# Variants of a minibinder against a GIY-YIG domain-containing protein

## The covered surface

The binder covered a surface of a GIY-YIG domain-containing protein from Eubacteriales where a helix bearing exposed hydrophobic side chains lay beside several strands and a second, highly charged helix. All structures and effects described here were computed, and none rests on a binding measurement.

Target sequence: MGYWVYLARCGNNTIYTGATTDLLRRVKEHNSGTSRGKGAKYTASHLPVTLAQAWKVGSWSEALRLEHAIKRCLRMEKDQLIMQPERIYKLAERRNLSFSVLEVSQDLINLTD

Starting sequence of the 70-residue minibinder: MSLRELIEELLFRRFLREAREAGERRDEERMFEVLVELVEQIPHPTREMEDALEEVMDALFELEEALARQ

The predicted pose of the binder on its target:
């Protein structure tokens, strides 16, 4: 069992950060306009939503803390995380976070286009 | 619904209320602390819990941005 923290690119070239237990379901929900919550309203106004990067971690607590840290990153830092997902460990060290990355989403990103 | 599931839903609703109240007071540190307690007490969220948490996390981020502009 694991939790995904993800960065998604919106149609207006902004980056949305979220967490989910089912990455592909959540991206489909964003694009279908059937998502709920404030994040869904933002992404629904700026379609299409494409997965840019994601990390699977071992607990909801790890995912929440990581999501919080990534949301607070500058755009340049988010771009670096997308291009070099291993940089997540530098962010973790800077923010004193403890987690293990179980998977990285590169294969899923390639499939979405 | 099992008794455990009912208890977890009641705890979830209580934690969400506490987090929203902290957000209304602009107490961003308490708001995040409550959310961390929530996810530690309910390790296997339902889809509805995921959606609600996402909404509150987005609200927390907006509050933190507003405070940084002061």
């Amino acid at each position: 069992m694991g939790y995904w923290v993800y960065l998604a690119r919106c149609g207006n070239n902004t980056i949305y950060t979220g967490a989910t237990t089912d990455l592909l379901r959540r991206v489909k929900e964003h694009n279908s306009g059937t998502s709920r919550g404030k994040g869904a309203k933002y992404t629904a106004s700026h379609l299409p939503v494409t997965l840019a990067q994601a990390w699977k971690v071992g607990s909801w607590s790890e995912a929440l803390r990581l999501e919080h840290a990534i949301k607070r990153c500058l755009r340049m830092e988010k771009d670096q995380l997308i291009m070099q997902p291993e940089r997540i460990y530098k962010l973790a060290e800077r923010r004193n976070l403890s987690f293990s990355v179980l998977e990285v989403s590169q294969d899923l990103i390639n499939l979405t286009d | 619904m099992s008794l455990r599931e009912l208890i977890e839903e009641l705890l979830f609703r209580r934690f969400l209320r506490e987090a929203r109240e902290a957000g209304e007071r602009r107490d961003e540190e308490r708001m995040f602390e409550v959310l961390v307690e929530l996810v530690e007490q309910i390790p296997h969220p339902t889809r509805e819990m995921e959606d609600a948490l996402e909404e509150v996390m987005d609200a927390l981020f907006e509050l933190e941005e507003a405070l940084a502009r002061q």

The binder's helix 2 lay along the target's Trp60, Ser61, Leu64, Arg65 and His68, and the following loop reached Met1 and Tyr3. Helix 3 shared that target helix and extended to polar target residues, including Tyr16, Thr21, Arg25 and Lys71. All mutations were in the binder, and each variant was built on and compared with the best design so far.

## The target helix and its margins

The modeled complex suggested that proline in place of Glu40, with leucine in place of Glu64, greatly loosened binding. Position 40 lost its salt bridge to target Arg65, Leu64 rested on target Lys71 instead of hydrogen bonding to His68, and the binder shifted. Proline lacks a backbone amide hydrogen and may also have disturbed helix 2.

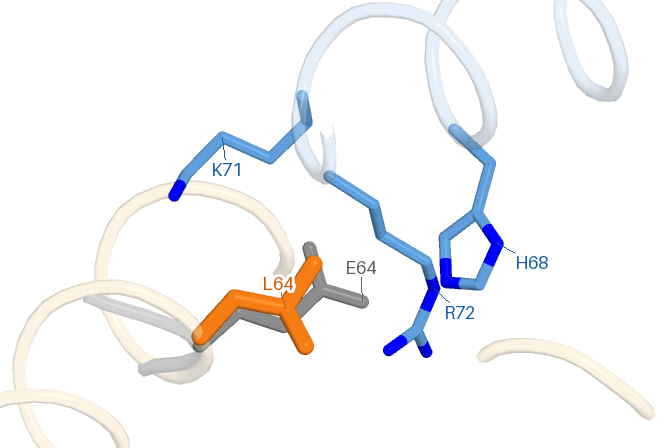
Leucine in place of Glu64 beside target His68, Lys71 and Arg72, with the old binder laid onto the new pose (old side chain gray, new orange, target residues blue). These views use one predicted model apiece and draw its polar contacts as dashes; only those that persist from model to model count as bonds in the text.

Valine in place of Ile42, with tyrosine in place of Asp58, left predicted affinity about the same. Val42 only grazed target Trp60. Tyr58 exchanged polar bonds to target Tyr16, Gly39 and Lys71 for packing on Lys38 and Gly39. Removing a negative charge near target Glu67 may have helped offset the losses.

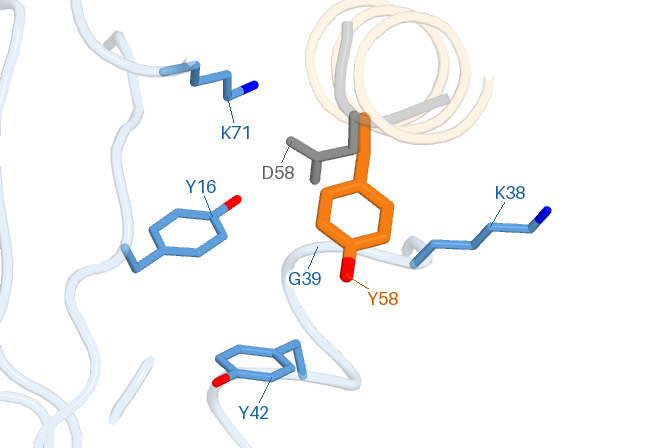
Tyrosine in place of Asp58 near target Tyr16, Lys38, Gly39 and Lys71.

With threonine in place of Phe32 and phenylalanine in place of Pro45, the predicted interface was worse. The original ring at position 32 had spanned target Leu64, Arg65 and His68, whereas the small threonine scarcely reached His68. Phe45 kept contact with target Trp60 but not Tyr3, and the pose changed.

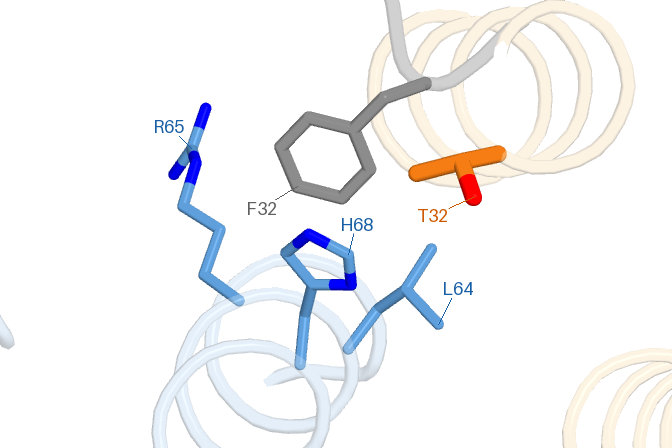
Threonine in place of Phe32 near target Leu64, Arg65 and His68.

## The contact face of helix 3

The variant carrying tryptophan in place of Leu38 and histidine in place of Glu50 showed a large loss in computed affinity. Unlike leucine, Trp38 found no stable contact with target Trp60. In the shifted complex His50 bonded to Trp60, but gave up the glutamate's hydrogen bonds to target Thr20 and Thr21 and its salt bridge to Arg25.

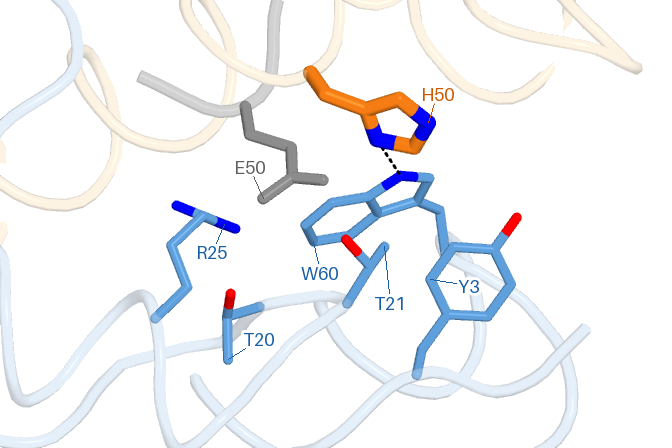
Histidine in place of Glu50 near target Thr20, Thr21, Arg25 and Trp60.

With tryptophan in place of Asp51 and methionine in place of Phe61, interaction was predicted to be strongly disfavored. Trp51 forfeited a salt bridge to target Arg26 and only brushed Arg25. Met61 touched target Tyr16 as well as Lys71, but the binder moved, and its Leu38 and Ile42 left target Trp60.

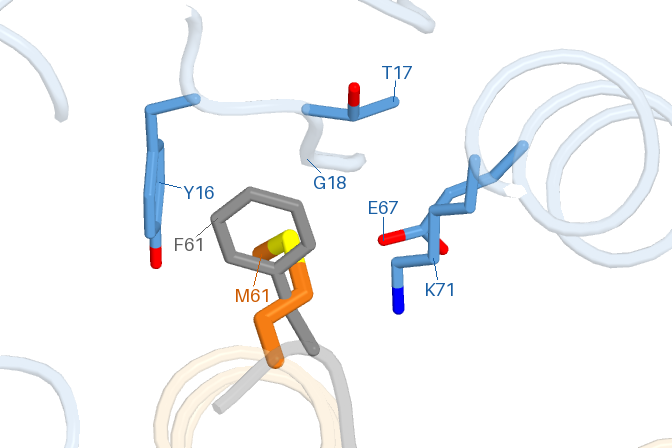
Methionine in place of Phe61 near target Tyr16, Glu67 and Lys71, with the old binder laid onto the new pose.

Modeling suggested that isoleucine in place of Val39, with tyrosine in place of Met57, weakened binding considerably. Ile39 kept the same partners, while Tyr57 retained target Leu64 but lost Glu67 and His68. The added bulk may have caused the accompanying shift, which drew the binder's Leu38, Ile42 and Pro45 off target Trp60.

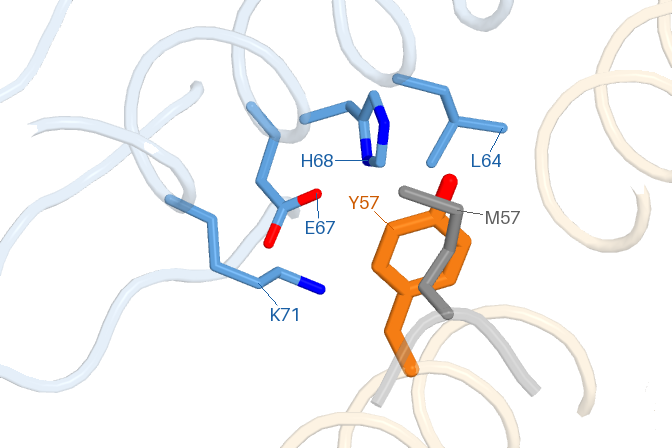
Tyrosine in place of Met57 near target Leu64, Glu67, His68 and Lys71.

Leucine in place of Glu50, with tryptophan in place of Glu55, sharply decreased predicted affinity. Leu50 lay against target Thr21 and Trp60 but could not reproduce the glutamate's polar bonds. Position 55 had been marginal, and tryptophan found no steady partner there. The pose changed, again taking the binder's Leu38 and Ile42 away from target Trp60.

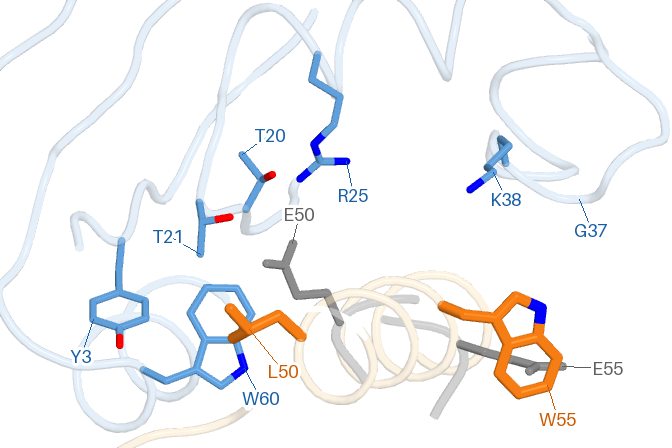
Leucine in place of Glu50 and tryptophan in place of Glu55 near target Thr21, Arg25, Lys38 and Trp60.

With alanine in place of Val39 and glutamine in place of Glu54, the predicted interface was better. Ala39 stayed against target Trp60 and Ser61, though no longer Leu64. Gln54 traded bonds with target Tyr16 and Arg26 for hydrogen bonds to the Ala19 backbone and Glu67. An amide can donate a hydrogen bond to a carboxylate that glutamate would repel, which may have helped, although neither mutation was tested alone. Both were carried forward.

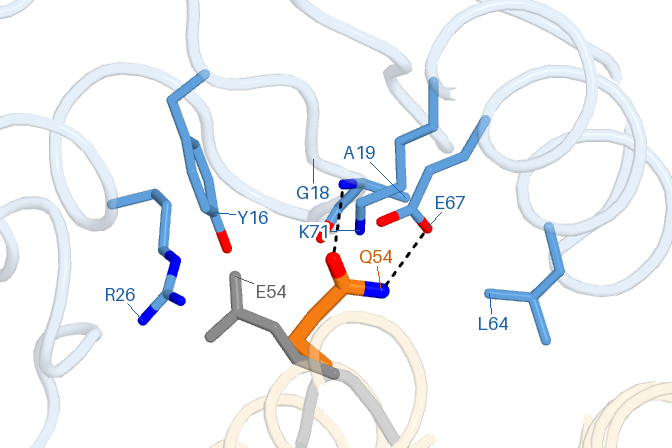
Glutamine in place of Glu54 near target Tyr16, Ala19, Arg26 and Glu67.

## Around target His68 and Arg25

The variant with tyrosine in place of Phe32 and valine in place of Ile42 showed essentially no change in computed affinity. Tyr32 kept target His68 but lost Leu64 and Arg65, while the binder's Ala39 picked up Leu64, perhaps compensating. Position 42 only grazed target Trp60 with either side chain.

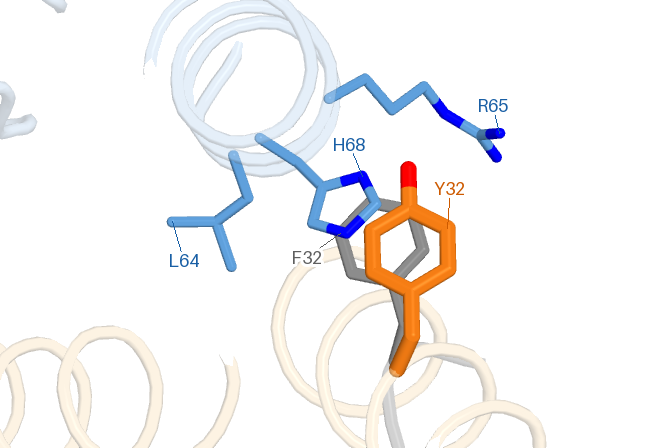
Tyrosine in place of Phe32 near target Leu64, Arg65 and His68.

With asparagine in place of Phe32 and lysine in place of Asp51, binding was expected to be strongly disfavored. Asn32 reduced the ring's broad packing to glancing contact with target Arg65 and His68. Lys51 removed a like-charge pairing with target Glu29 but formed no salt bridge, lying instead near the positively charged target Lys38.

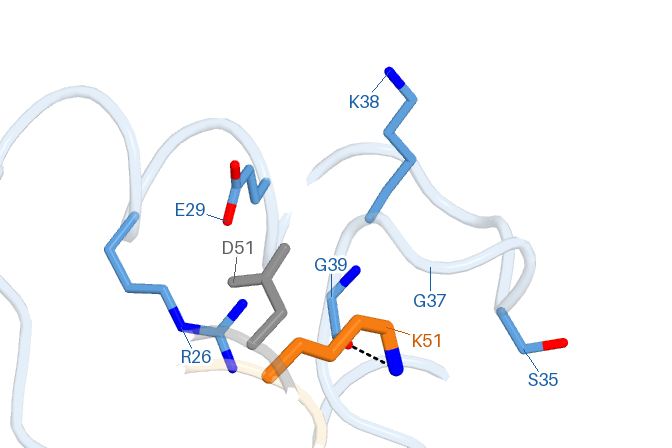
Lysine in place of Asp51 near target Arg26, Glu29, Gly37 and Lys38.

The modeled complex suggested that aspartate in place of Arg47, with tyrosine in place of Met57, loosened binding. Asp47 turned a repulsive pairing with target Arg25 into a salt bridge. Tyr57, however, left target Leu64 and hydrogen bonded to His68, which the binder's Glu64 no longer touched. Those losses may have outweighed the better charge match.

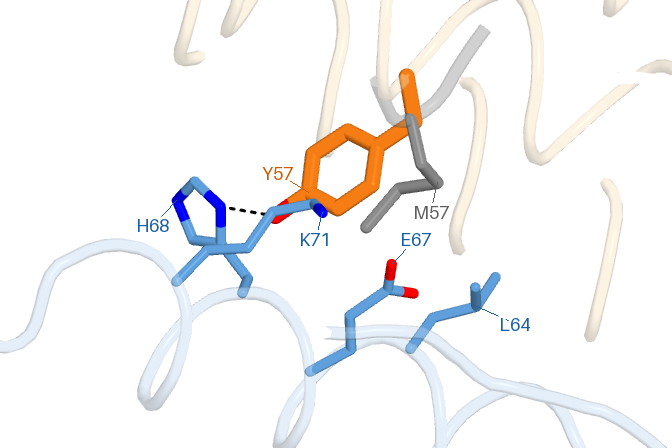
Tyrosine in place of Met57 beside target Leu64, Glu67, His68 and Lys71.

## The binder loop and the center of helix 3

Asparagine in place of His44, with serine in place of Gln54, did not appreciably alter predicted affinity. Asn44 lost a hydrogen bond to target Tyr3, and Ser54 bonded to target Arg26 instead of Ala19 and Glu67. Position 54 thus appeared to accept more than one neutral polar arrangement.

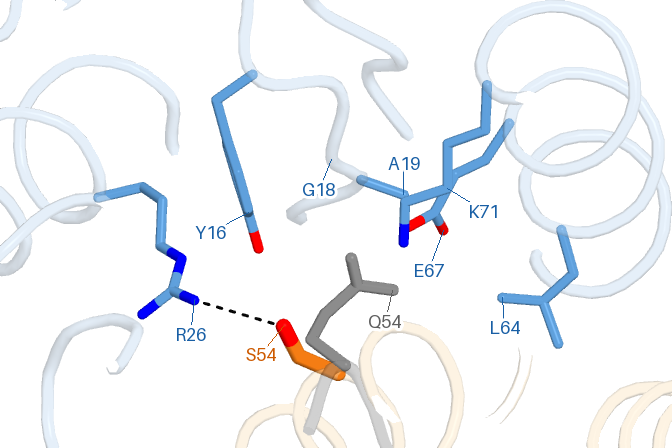
Serine in place of Gln54 near target Ala19, Arg26 and Glu67.

With glutamate in place of His44 and valine in place of Leu53, the predicted interface was better than that of the best design so far. Glu44 rested against target Met1 rather than bonding to Tyr3, and Val53 touched target Trp60 and Leu64 just as leucine had. These contacts did not clearly explain the gain. Both mutations were carried forward, joining Ala39 and Gln54.

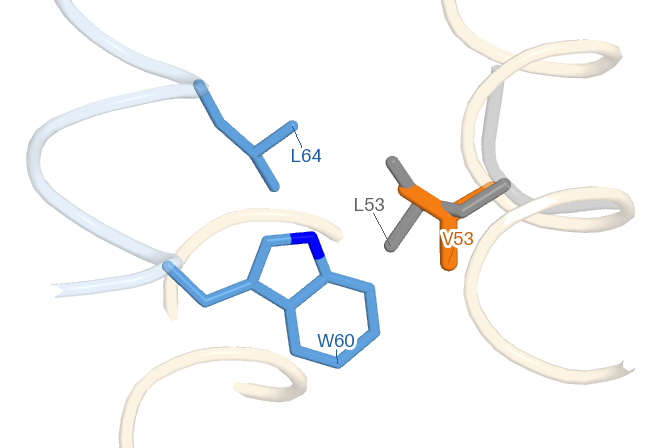
Valine in place of Leu53 near target Trp60 and Leu64.

## Helix 2 against the target helix

The variant with valine in place of both Phe32 and Asp58 showed a loss in computed affinity. Val32 reached target His68 but not Leu64 or Arg65. Val58 still lay on target Tyr16, without the aspartate's hydrogen bond to it or salt bridge to Lys71. The binder's Met57 also parted from target Leu64.

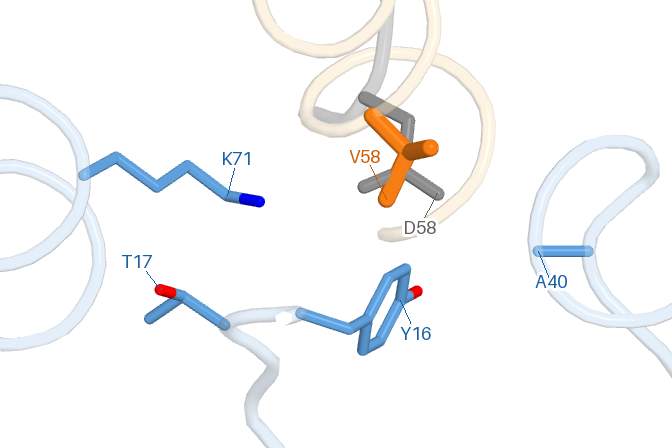
Valine in place of Asp58 near target Tyr16 and Lys71.

With glutamate in place of Phe32 and glutamine in place of Ala39, interaction was predicted to be disfavored. Glu32 formed a salt bridge with target Arg65 but left Leu64 and His68, while Gln39 bonded to target Ser59 and left Trp60. The new polar bonds apparently did not repay the lost hydrophobic packing.

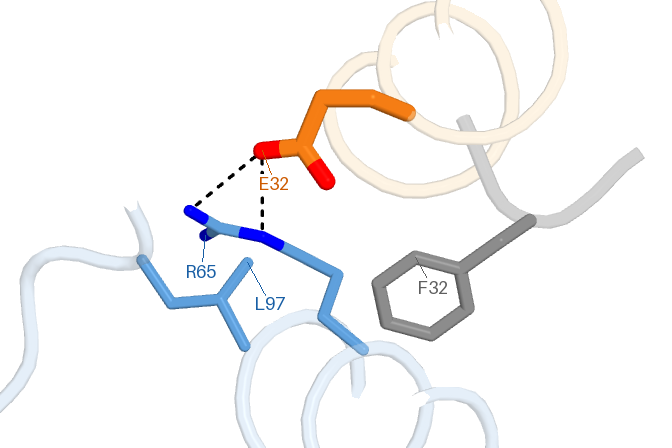
Glutamate in place of Phe32 near target Arg65 and Leu97, with the old binder laid onto the new pose.

## Helix 3 from target Thr21 to His68

Modeling suggested that lysine in place of Glu50, with aspartate in place of Glu64, greatly weakened binding. Lys50 kept a hydrogen bond to target Thr21 but lost Thr20, and the charge reversal removed the salt bridge to Arg25. The shorter Asp64 no longer engaged target His68.

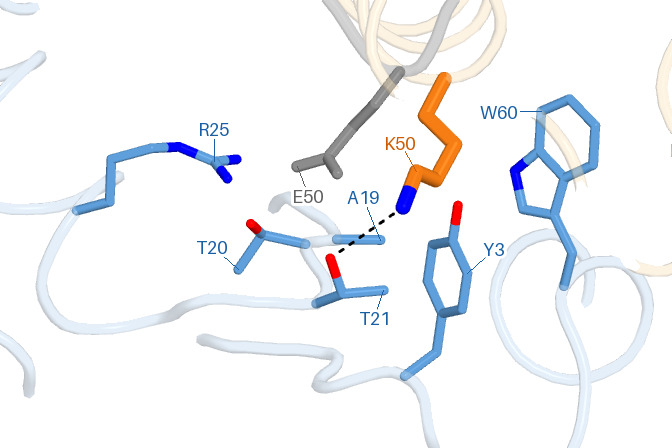
Lysine in place of Glu50 near target Thr20, Thr21, Arg25 and Trp60.

Asparagine in place of both Pro45 and Met57 markedly decreased predicted affinity. Asn45 hydrogen bonded to target Trp60, on which proline had packed. Asn57 bonded to target Glu67 and Lys71 but surrendered the methionine's packing across Leu64, Glu67 and His68. The binder shifted, suggesting again that polar bonds substituted poorly for nonpolar contact along this helix.

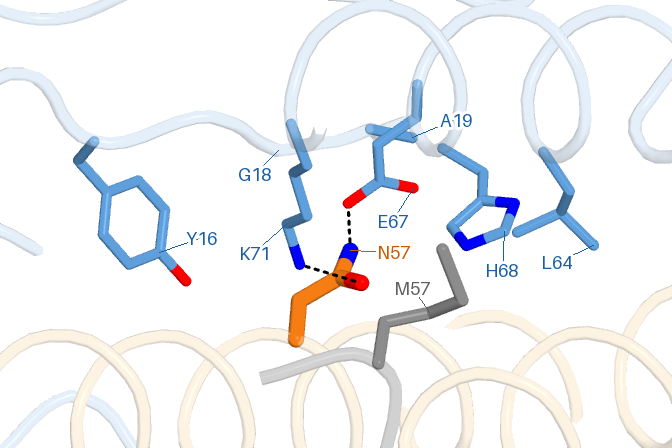
Asparagine in place of Met57 near target Leu64, Glu67, His68 and Lys71.

With isoleucine in place of Glu50 and glutamine in place of Glu64, the predicted interface was about equal to that of the best design so far. Ile50 abandoned the bonds to target Thr20, Thr21 and Arg25 and leaned on Trp60, while Gln64 preserved the hydrogen bond to target His68. The polar network at position 50 therefore seemed dispensable in this setting.

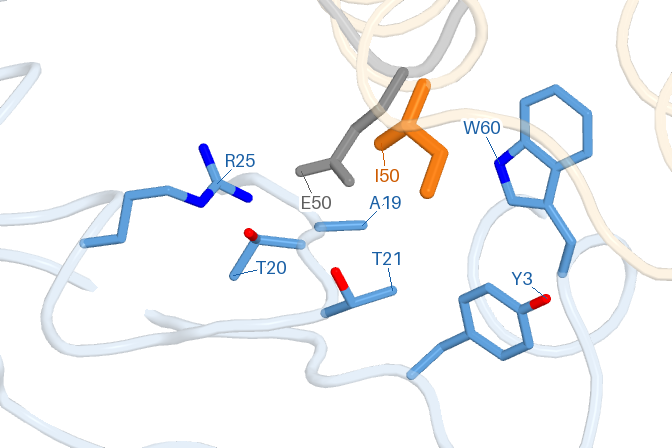
Isoleucine in place of Glu50 near target Thr20, Thr21, Arg25 and Trp60.

The variant with glutamate in place of Arg47 and asparagine in place of Met57 showed a large loss in computed affinity. Glu47 gained salt bridges to target Arg25 and Lys38, although it lay close to the acidic Glu29. Asn57 offered only a hydrogen bond to target Glu67, and the binder's Phe32 also left target Leu64. Lost packing plausibly dominated.

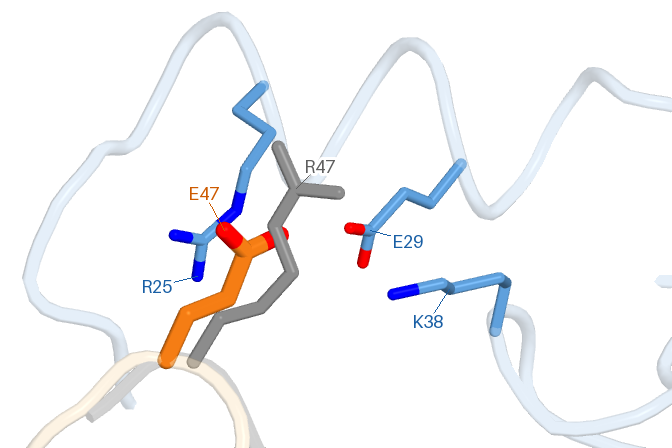
Glutamate in place of Arg47 near target Arg25, Glu29 and Lys38.

## The whole interface

The best design overall carried alanine in place of Val39, glutamate in place of His44, valine in place of Leu53 and glutamine in place of Glu54. It was predicted to bind far better than the starting design, and its interface was modeled with confidence.

Final sequence: MSLRELIEELLFRRFLREAREAGERRDEERMFEVLVELAEQIPEPTREMEDAVQEVMDALFELEEALARQ

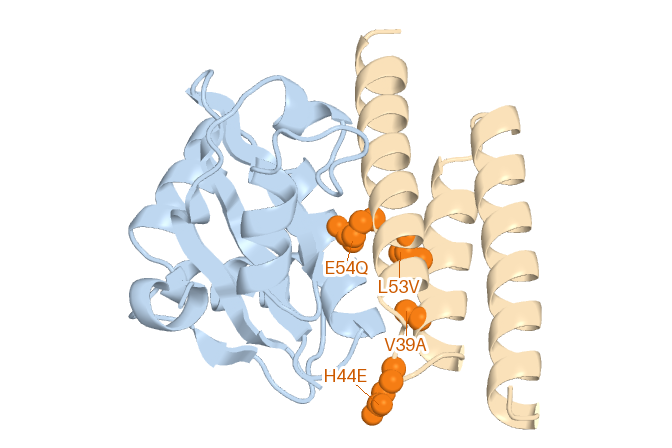
The final complex, with the target pale blue, the binder pale orange and the side chains that differ from the start as orange spheres.

Because mutations came in pairs, preferences at single positions remained inferences. The predictions favored nonpolar cover over the target helix from Trp60 to His68. The binder supplied it with an aromatic ring at position 32, flexible methionine at 57, compact alanine at 39 and valine at 53, supported by Leu38 and Pro45. Around this core, the favored binder had a neutral hydrogen-bonding residue at 54, glutamate at 44, and glutamate or glutamine at 64, long enough to reach target His68. Its Glu40, Glu50 and Asp58 paired with target Arg65, Arg25 and Lys71, respectively, although isoleucine at 50 and tyrosine at 58 were each tolerated in one variant.

The predictions disfavored variants with a nonaromatic residue at binder position 32, tyrosine or asparagine at 57, histidine, leucine or lysine at 50, larger side chains at 38, 39 or 51, or proline at 40 within helix 2. Every variant that shifted the pose fared worse, and added salt bridges did not rescue those that gave up packing on target Leu64.